Researcher: The target is ATP phosphoribosyltransferase from Nocardia: MMRLALPKGRLAAGSARLLSLLGAPERWHERRYAFRHRQLPLEILLLKSSDIPHVVSDGGADFAVVGDEWLFERGGDLLPMTPLCWYHARICVLAPAAVADFFHLPPSSERQAWTVATPYPAIAVRGLSAFADVELRQVAGAVEAYPGRLTDLAVDCVETGATVRANNLTVVRELLHCDVRLVRARDADIDNEVARHIIAAVDACAVDSSCAYGGVSTFAGSAG

The starting minibinder is: SLKERIEKREKEFNEFKEQLEYMIELNKREGNIEIAEKNKKILEESIKNTKEFIKRMIERYEKK

Backbone model:
């Protein structure tokens, strides 16, 4: 039984399109975490993106779709494959707009560590290592509420910047540009008939037109 | 100590650099040139800034 892990949340529309190309449309609407394909010896797992790298590394799935930010953040014993171009996201350092000039890098001034709210502690520590000492506050969400209230900065995923601007924040540094890609377990059988179906469906999604930042027009729900 | 701070900084930066270099190379081979070039620019700026940051750490220590 081959297993494919697909992301929920921001990437839900892309996951649904991939399921349709695999001949399993409409399964997305059932609020299920796992289901079997009707005709292929294939099980589908619907997971949070943040869990996917470790699920694949632990042998829970043979293939998965996941954003580059989670591959960088979580790592794992897995192999990256075809980019899907569903979105172009940035992991960015955010500051309150009123004090953004104070936080422009590289600062020469203080030895005091900056406090940083983020769901991406590894990216933040590693990416900010060029600029500052940091003290992390790991948070799951609502990161935009923290700078200027509970922390100095945030590190978060930015697509259009609309949420950033709505919260009177500005991007003071970009740390990583991200795509979404297919990944596989190191021991996955890529010559299996089901594996070839998965790869073909992913290639069909990747060949769709705008694999750039504007991929919203193809997968509007996934651009979030 | 200063030596320990520099070593920690270099280790964290080298991890970032290695991850980013791997993804730049992968994206180039797969034809995802735009993302590869954007991450290459980030890497180049980060190398420069890390060198400058470490130089400033040493200068401040020597002035104490």
């Amino acid at each position: 039984m081959m297993r494919l892990a697909l992301p929920k949340g921001r990437l839900a529309a892309g996951s649904a399109r991939l399921l349709s190309l695999l001949g399993a449309p409409e399964r997305w609407h059932e609020r299920r975490y796992a289901f079997r394909h009707r005709q292929l010896p294939l099980e589908i797992l619907l997971l949070k993106s943040s869990d996917i790298p470790h699920v694949v590394s632990d042998g829970g799935a043979d293939f998965a779709v996941v954003g580059d930010e989670w591959l960088f953040e979580r790592g794992g014993d897995l192999l990256p494959m075809t980019p899907l171009c569903w979105y172009h996201a940035r992991i960015c350092v955010l500051a309150p707009a009123a004090v953004a000039d104070f936080f422009h890098l590289p600062p020469s001034s203080e030895r005091q560590a900056w406090t940083v709210a983020t769901p991406y502690p590894a990216i933040a520590v590693r990416g900010l290592s060029a600029f500052a000492d940091v003290e992390l506050r790991q948070v799951a969400g609502a990161v935009e509420a923290y700078p200027g209230r509970l922390t100095d900065l945030a590190v978060d995923c930015v697509e259009t910047g609309a949420t950033v601007r709505a919260n009177n924040l500005t991007v003071v540094r970009e740390l990583l540009h991200c795509d979404v890609r297919l990944v596989r377990a190191r021991d996955a059988d890529i010559d299996n008939e089901v594996a070839r179906h998965i790869i073909a469906a992913v290639d069909a999604c990747a060949v769709d037109s705008s694999c750039a930042y504007g991929g919203v027009s193809t997968f509007a729900g996934s651009a979030g | 100590s200063l030596k320990e701070r520099i070593e920690k900084r270099e280790k964290e930066f080298n991890e970032f650099k290695e991850q980013l270099e791997y993804m730049i190379e992968l994206n180039k081979r797969e034809g995802n040139i735009e993302i590869a070039e954007k991450n290459k620019k980030i890497l180049e700026e980060s190398i420069k800034n890390t060198k400058e940051f470490i130089k400033r750490m040493i200068e401040r220590y020597e002035k104490k």

Modeller: All the structures and outcomes here are computed predictions, not measurements.

Researcher: What does Arg5Leu do in the binder's first helix?

Modeller: Predicted binding is essentially unchanged, so the starting sequence remains the working design. Arg5 forms a salt bridge with target Asp133, while leucine finds no lasting contact. That bridge appears dispensable.

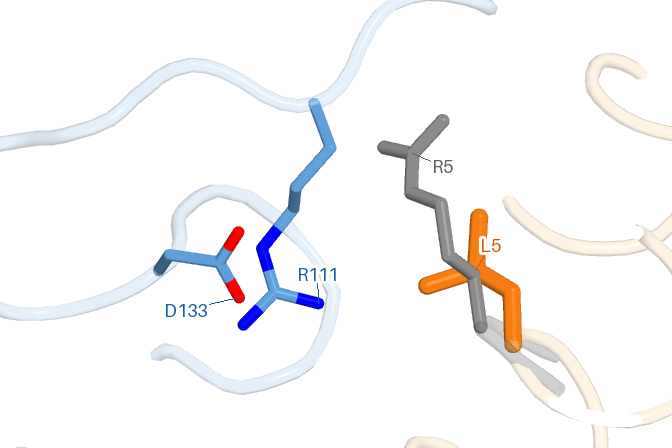
Arg5Leu, with the old side chain gray, the new one orange, and target Arg111 and Asp133 blue. Throughout, dashed lines are the polar contacts of just the one model drawn; some don't hold up in repeat predictions, and the text doesn't count them.

Researcher: What about Arg5His, Glu12Leu and Phe53Arg together?

Modeller: This variant is a better predicted binder and becomes the working design. In the second helix, Arg53 keeps phenylalanine's contacts with target Phe131 and Ala132, and adds packing on Pro107 and Ala130, a hydrogen bond to the Ser129 backbone and a salt bridge with Asp133. Leu12 covers target Ser129 as well as Val125, and His5 trades the Asp133 bridge for contact with target Arg111. Arginine plausibly suits a loop offering both backbone oxygens and an acid, but no substitution can be credited alone.

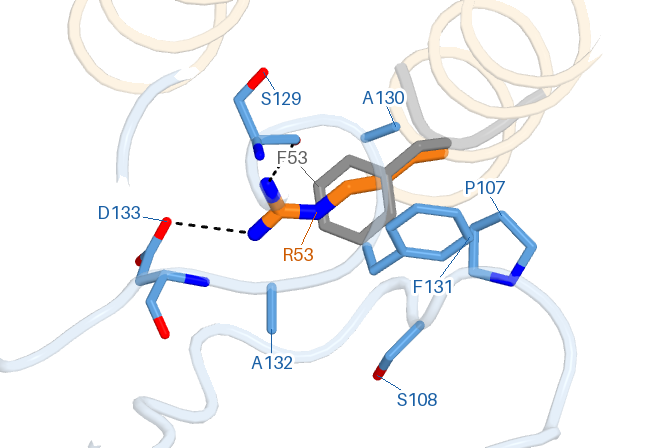
Phe53Arg beside target Pro107, Ser108 and Ser129 through Asp133.

Researcher: And Asn39Gly, Ser46Thr and Arg56Trp, all in the second helix?

Modeller: The modelled interaction gets much weaker. Gly39 loses asparagine's packing and hydrogen bond to the backbone of target His177. Position 46 still only grazes target Ala130, and Trp56 meets target Ser108 instead of Ser109. The lost bond and glycine's poor helix propensity are plausible causes, though neither is isolated.

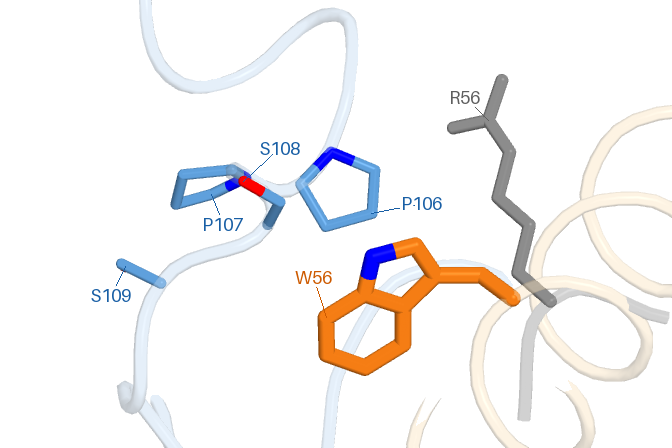
Arg56Trp near target Pro106 through Ser109.

Researcher: How does Arg56Asn fare alone?

Modeller: Its predicted effect is neutral, and it is not kept. The shorter asparagine loses arginine's contact with target Ser109, while binder Glu45 gains a salt bridge to target Arg173. Arginine seems unnecessary at 56.

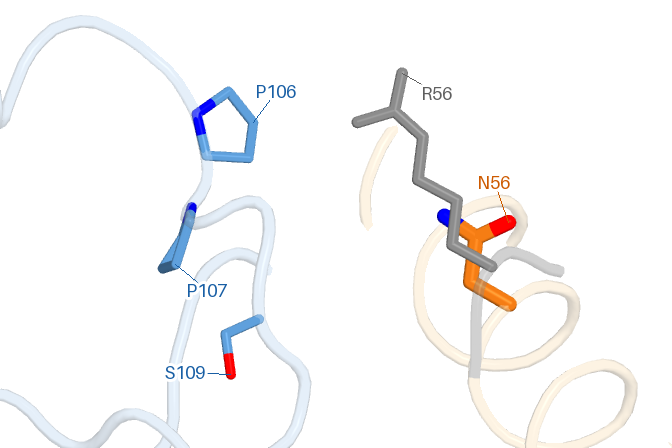
Arg56Asn with target Pro106, Pro107 and Ser109.

Researcher: What happens with Ile42Tyr?

Modeller: Predicted binding is sharply reduced. Ile42, in the second helix, rests against target Glu174, Leu175 and Leu176. The variant cannot be placed reliably, so its contacts are unknown, but a large phenol ring may not fit against this strand.

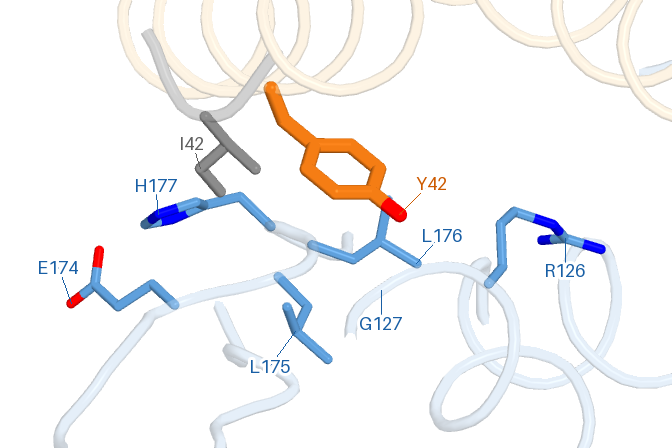
Ile42Tyr with target Arg126, Gly127 and Glu174 through His177.

Researcher: Suppose His5Glu, Leu12Phe and Phe16Tyr are combined in the first helix.

Modeller: The modelled interaction is about as strong, so the working design stands. Tyr16 keeps the ring's contacts with target Phe72, Arg126 and Gly127, adding a hydrogen bond to the Leu175 backbone. However, Glu5 loses target Arg111, and Phe12 keeps target Val125 but loses Ser129. Gains and losses may cancel.

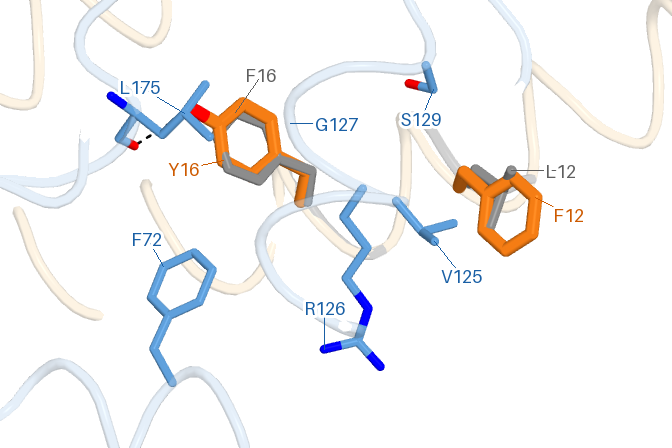
Phe16Tyr and Leu12Phe among target Phe72, Val125, Arg126, Gly127, Ser129 and Leu175.

Researcher: What does Asn27Phe do?

Modeller: It improves predicted binding and is carried forward. Late in the first helix, Asn27 only brushes target Arg181, whereas Phe27 lies against target Asp179. The broad ring probably covers surface that the small amide leaves open. Even a charged residue offers carbon atoms to pack against.

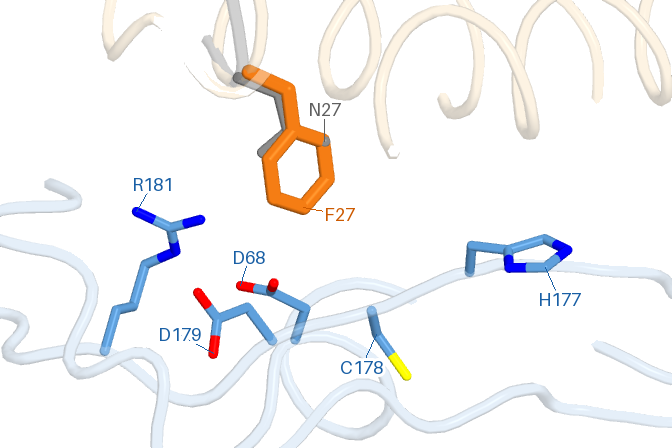
Asn27Phe beside target Asp68, His177, Cys178, Asp179 and Arg181.

Researcher: And Leu12Tyr with Phe27Ala and Ile35Tyr?

Modeller: That is a poorer predicted binder. Ala27 loses target Asp179, and Tyr12 loses target Ser129. Tyr35, in the second helix, exchanges target His88 and Tyr213 for Cys178 and hydrogen bonds to Asp68 and the His177 backbone. Removing the helpful Phe27 ring probably contributes, and the new bonds apparently cannot offset the combined losses.

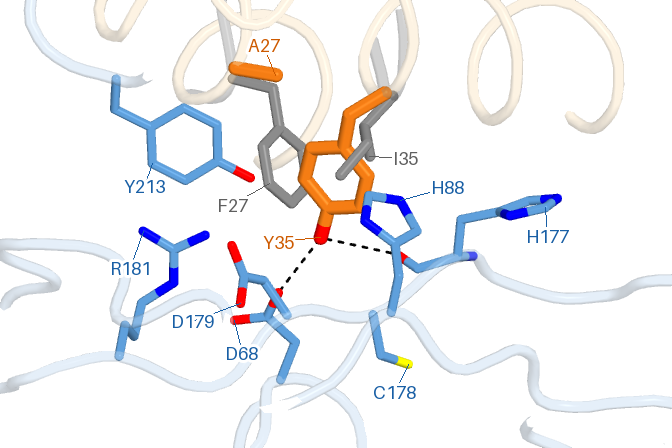
Ile35Tyr and Phe27Ala with target Asp68, His88, His177 through Asp179, Arg181 and Tyr213.

Researcher: What about Arg60Asp, near the binder's C terminus?

Modeller: Predicted binding holds level, and Arg60 stays. Arginine skims target Ser108 and Ser109, while aspartate contacts Ser109 and Glu110 and hydrogen bonds to the latter's backbone. Tolerance of a charge reversal suggests an undemanding position.

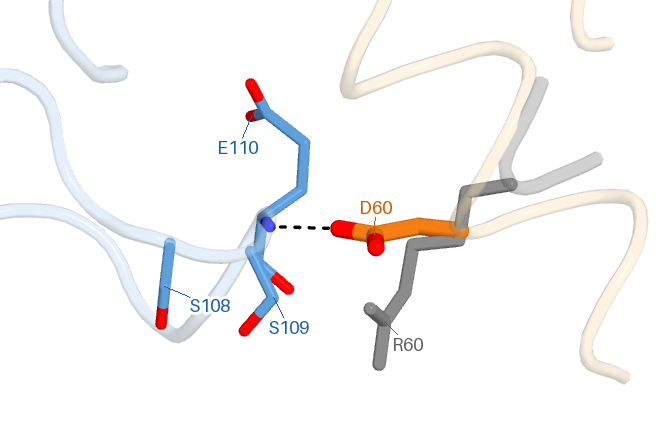
Arg60Asp next to target Ser108, Ser109 and Glu110.

Researcher: How does Ile35Lys compare?

Modeller: The predicted effect is negligible, so Ile35 remains. Lysine gives up target His88, His177 and Tyr213 to lie against Cys178 and hydrogen bond to its backbone. One set of contacts seems to replace the other.

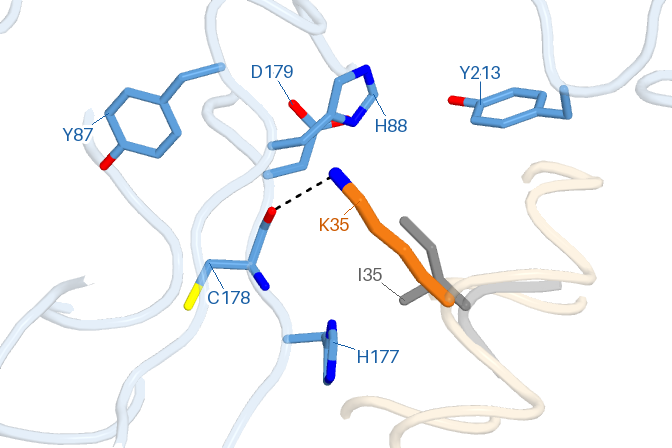
Ile35Lys among target Tyr87, His88, His177 through Asp179 and Tyr213.

Researcher: And Glu52Leu in the second helix?

Modeller: Predicted binding is about the same, and the substitution is dropped. Glu52 has no stable partner, and leucine only just reaches target Pro106 and Pro107, probably burying too little surface to matter.

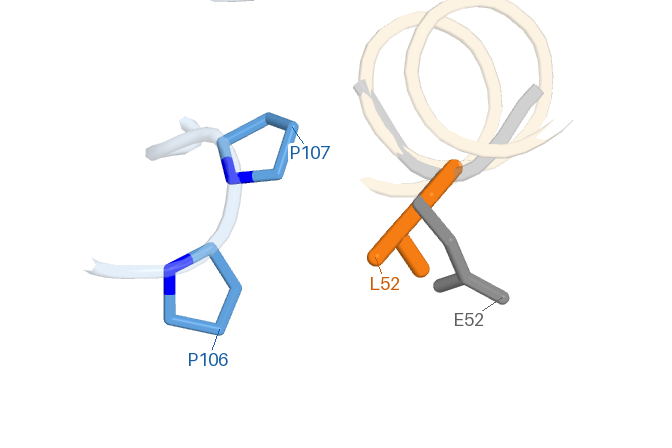
Glu52Leu near target Pro106 and Pro107.

Researcher: What does Met23Phe do in the first helix?

Modeller: It leaves the modelled interaction about as strong, so the working design keeps methionine. Met23 touches target Asp68, and the ring extends to Leu71 and Phe72 too, while binder Ile35 loses target Tyr213. Wider contact brings no clear net benefit here.

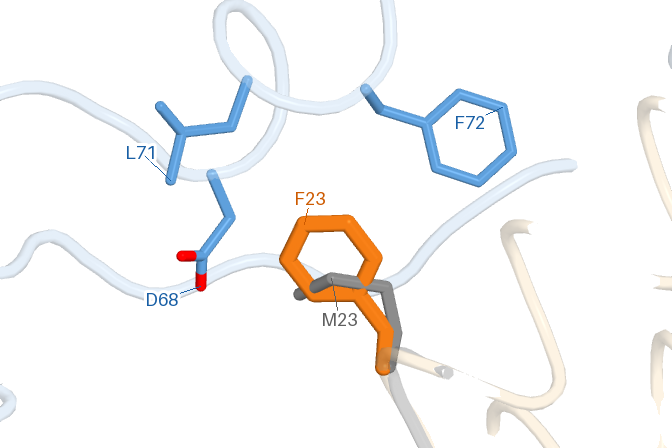
Met23Phe with target Asp68, Leu71 and Phe72.

Researcher: What comes of Lys38Arg, Ile42Thr and Arg56His?

Modeller: The predicted effect is negative. Arg38 keeps target His177 but loses His88, and Thr42 retains only Leu175 on the target strand. Position 56 has no steady partner either way. Binder Arg53 also loses its bonds to target Ser129 and Asp133. Thinner packing from the small, polar threonine may contribute, but the substitutions cannot be separated.

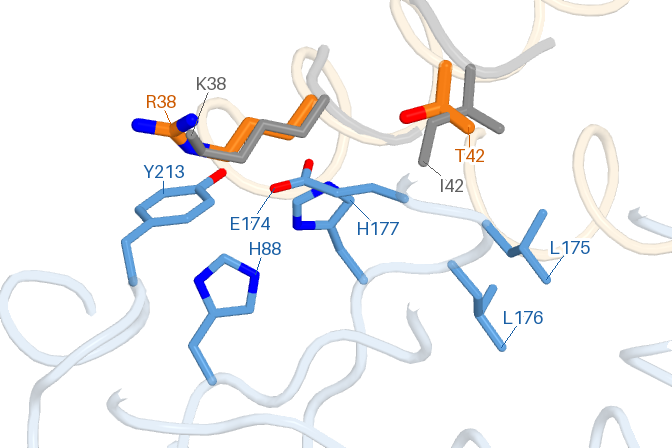
Ile42Thr and Lys38Arg beside target His88, Glu174 through His177 and Tyr213.

Researcher: And Phe16Lys, Ile42Lys and Thr50Trp?

Modeller: This is a far poorer predicted binder, with no dependable bound arrangement to inspect. In the working design, Phe16 lies against target Phe72, Arg126 and Gly127, Ile42 covers the target strand, and Thr50 grazes target Ala130. Putting charges at two hydrophobic packing positions is probably costly, and tryptophan may add crowding.

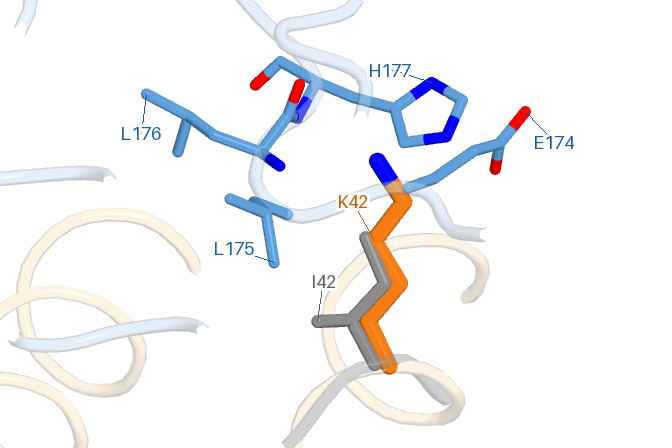
Ile42Lys laid onto the working design's pose, with target Glu174 through His177.

Researcher: How about Glu30Pro?

Modeller: The modelled interaction becomes far weaker. Glu30 ends the first helix, touching target Pro83 and forming a salt bridge with Arg181. Proline removes the charge and a backbone hydrogen bond donor, so it could disturb both bridge and helix. The variant's placement is too uncertain to say which matters.

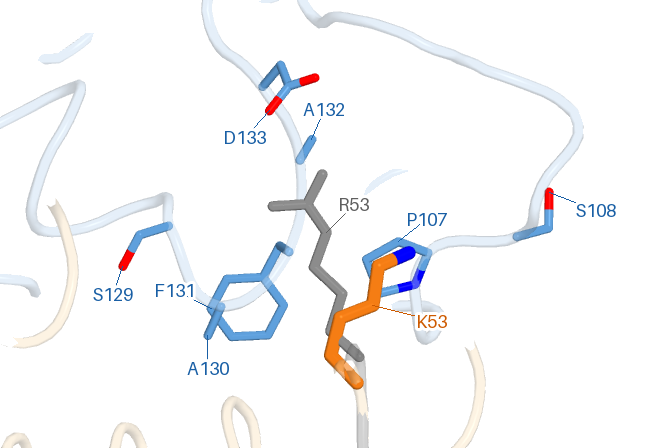
Leu12Ala



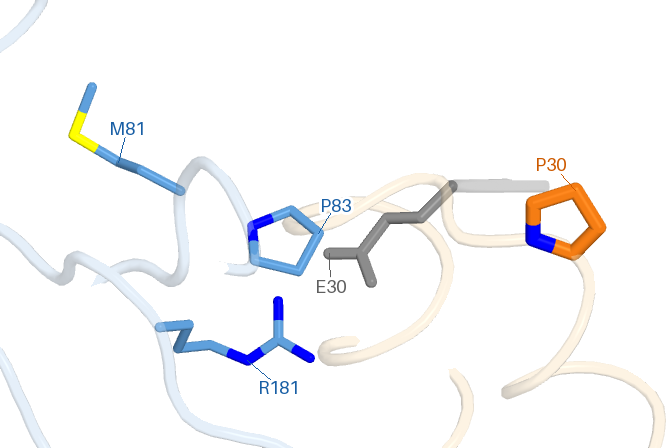
Glu30Pro laid onto the working design's pose, with target Met81, Pro83 and Arg181.

Researcher: The variant just before Glu30Pro combines Leu12Ala, Leu26Ile and Arg53Lys. How does it compare with the same working design?

Modeller: Predicted binding is reduced. Ala12 hardly reaches target Val125, Arg126 and Ser129, and Ile26 keeps target Pro80 but loses Arg181. Lys53 lacks arginine's salt bridges to target Glu110 and Asp133 and its bond to the Ser129 backbone. Positive charge alone may not replace the branched guanidinium group, though the lost packing could matter as much.

Researcher: What does Gln19Leu do?

Modeller: Predicted binding is effectively unchanged, and leucine is not adopted. It preserves this first-helix position's packing against target Phe72 but loses hydrogen bonds to the Phe72 backbone and Arg126. Those bonds seem to offer little net benefit.

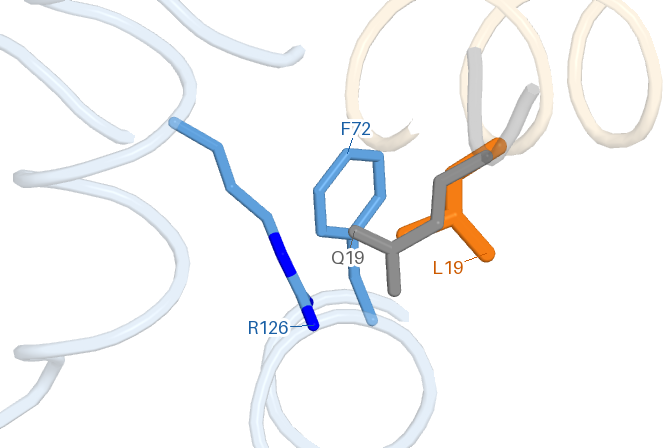
Gln19Leu with target Phe72 and Arg126.

Researcher: And Arg9Thr, Gln19Gly and Met23Phe together?

Modeller: The predicted effect is positive, making this the working design. Thr9 gives up the salt bridge to target Asp133, where binder His5 now packs and hydrogen bonds. Gly19 loses glutamine's hydrogen bonds, Phe23 spreads across target Asp68, Leu71 and Phe72, and binder Phe16 gains target Leu175. Since Met23Phe alone is neutral, the gain appears to need at least one companion substitution. Smaller side chains may let the helix settle differently.

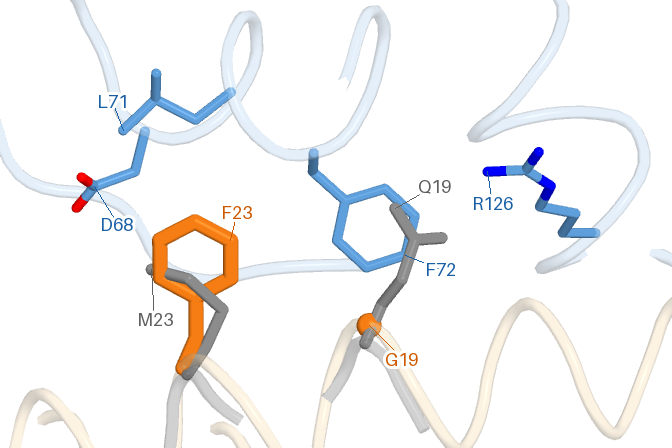
Met23Phe and Gln19Gly beside target Asp68, Leu71, Phe72 and Arg126.

Researcher: Which design is best overall?

Modeller: That one, a far better predicted binder than the start. It carries Arg5His, Arg9Thr, Glu12Leu, Gln19Gly, Met23Phe, Asn27Phe and Phe53Arg: SLKEHIEKTEKLFNEFKEGLEYFIELFKREGNIEIAEKNKKILEESIKNTKERIKRMIERYEKK

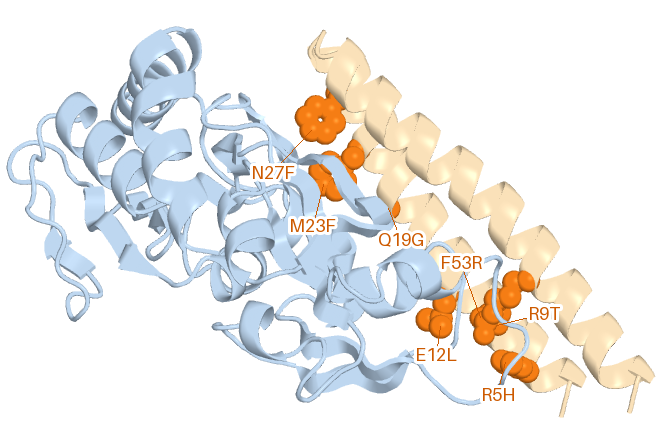
The final complex, with the target pale blue, the binder pale orange and side chains that differ from the start as orange spheres.

Researcher: What does this target want from a binder?

Modeller: The predictions favor a hydrophobic face on the first helix: Leu12 against target Val125, Arg126 and Ser129, an aromatic ring at 16 by target Phe72, and Phe27 against target Cys178 and Asp179. Phe27 is the only gain shown in isolation, while Phe23 is favored in company with Thr9 and Gly19. Leu26 and the acidic Glu30 complete that face at target Arg181.

On the second helix, they favor compact, hydrophobic Ile42 on the target strand, Asn39 bonding to the target His177 backbone, and Arg53 linking target Ser129 and Asp133. Binder positions 5, 19, 35, 52, 56 and 60 each tolerate the single substitution tried.

They argue against tyrosine at 42 and proline at 30. Less certainly, because the evidence comes from combined substitutions, they also disfavor lysine at 16, 42 or 53, threonine at 42, glycine at 39 and alanine at 12 or 27.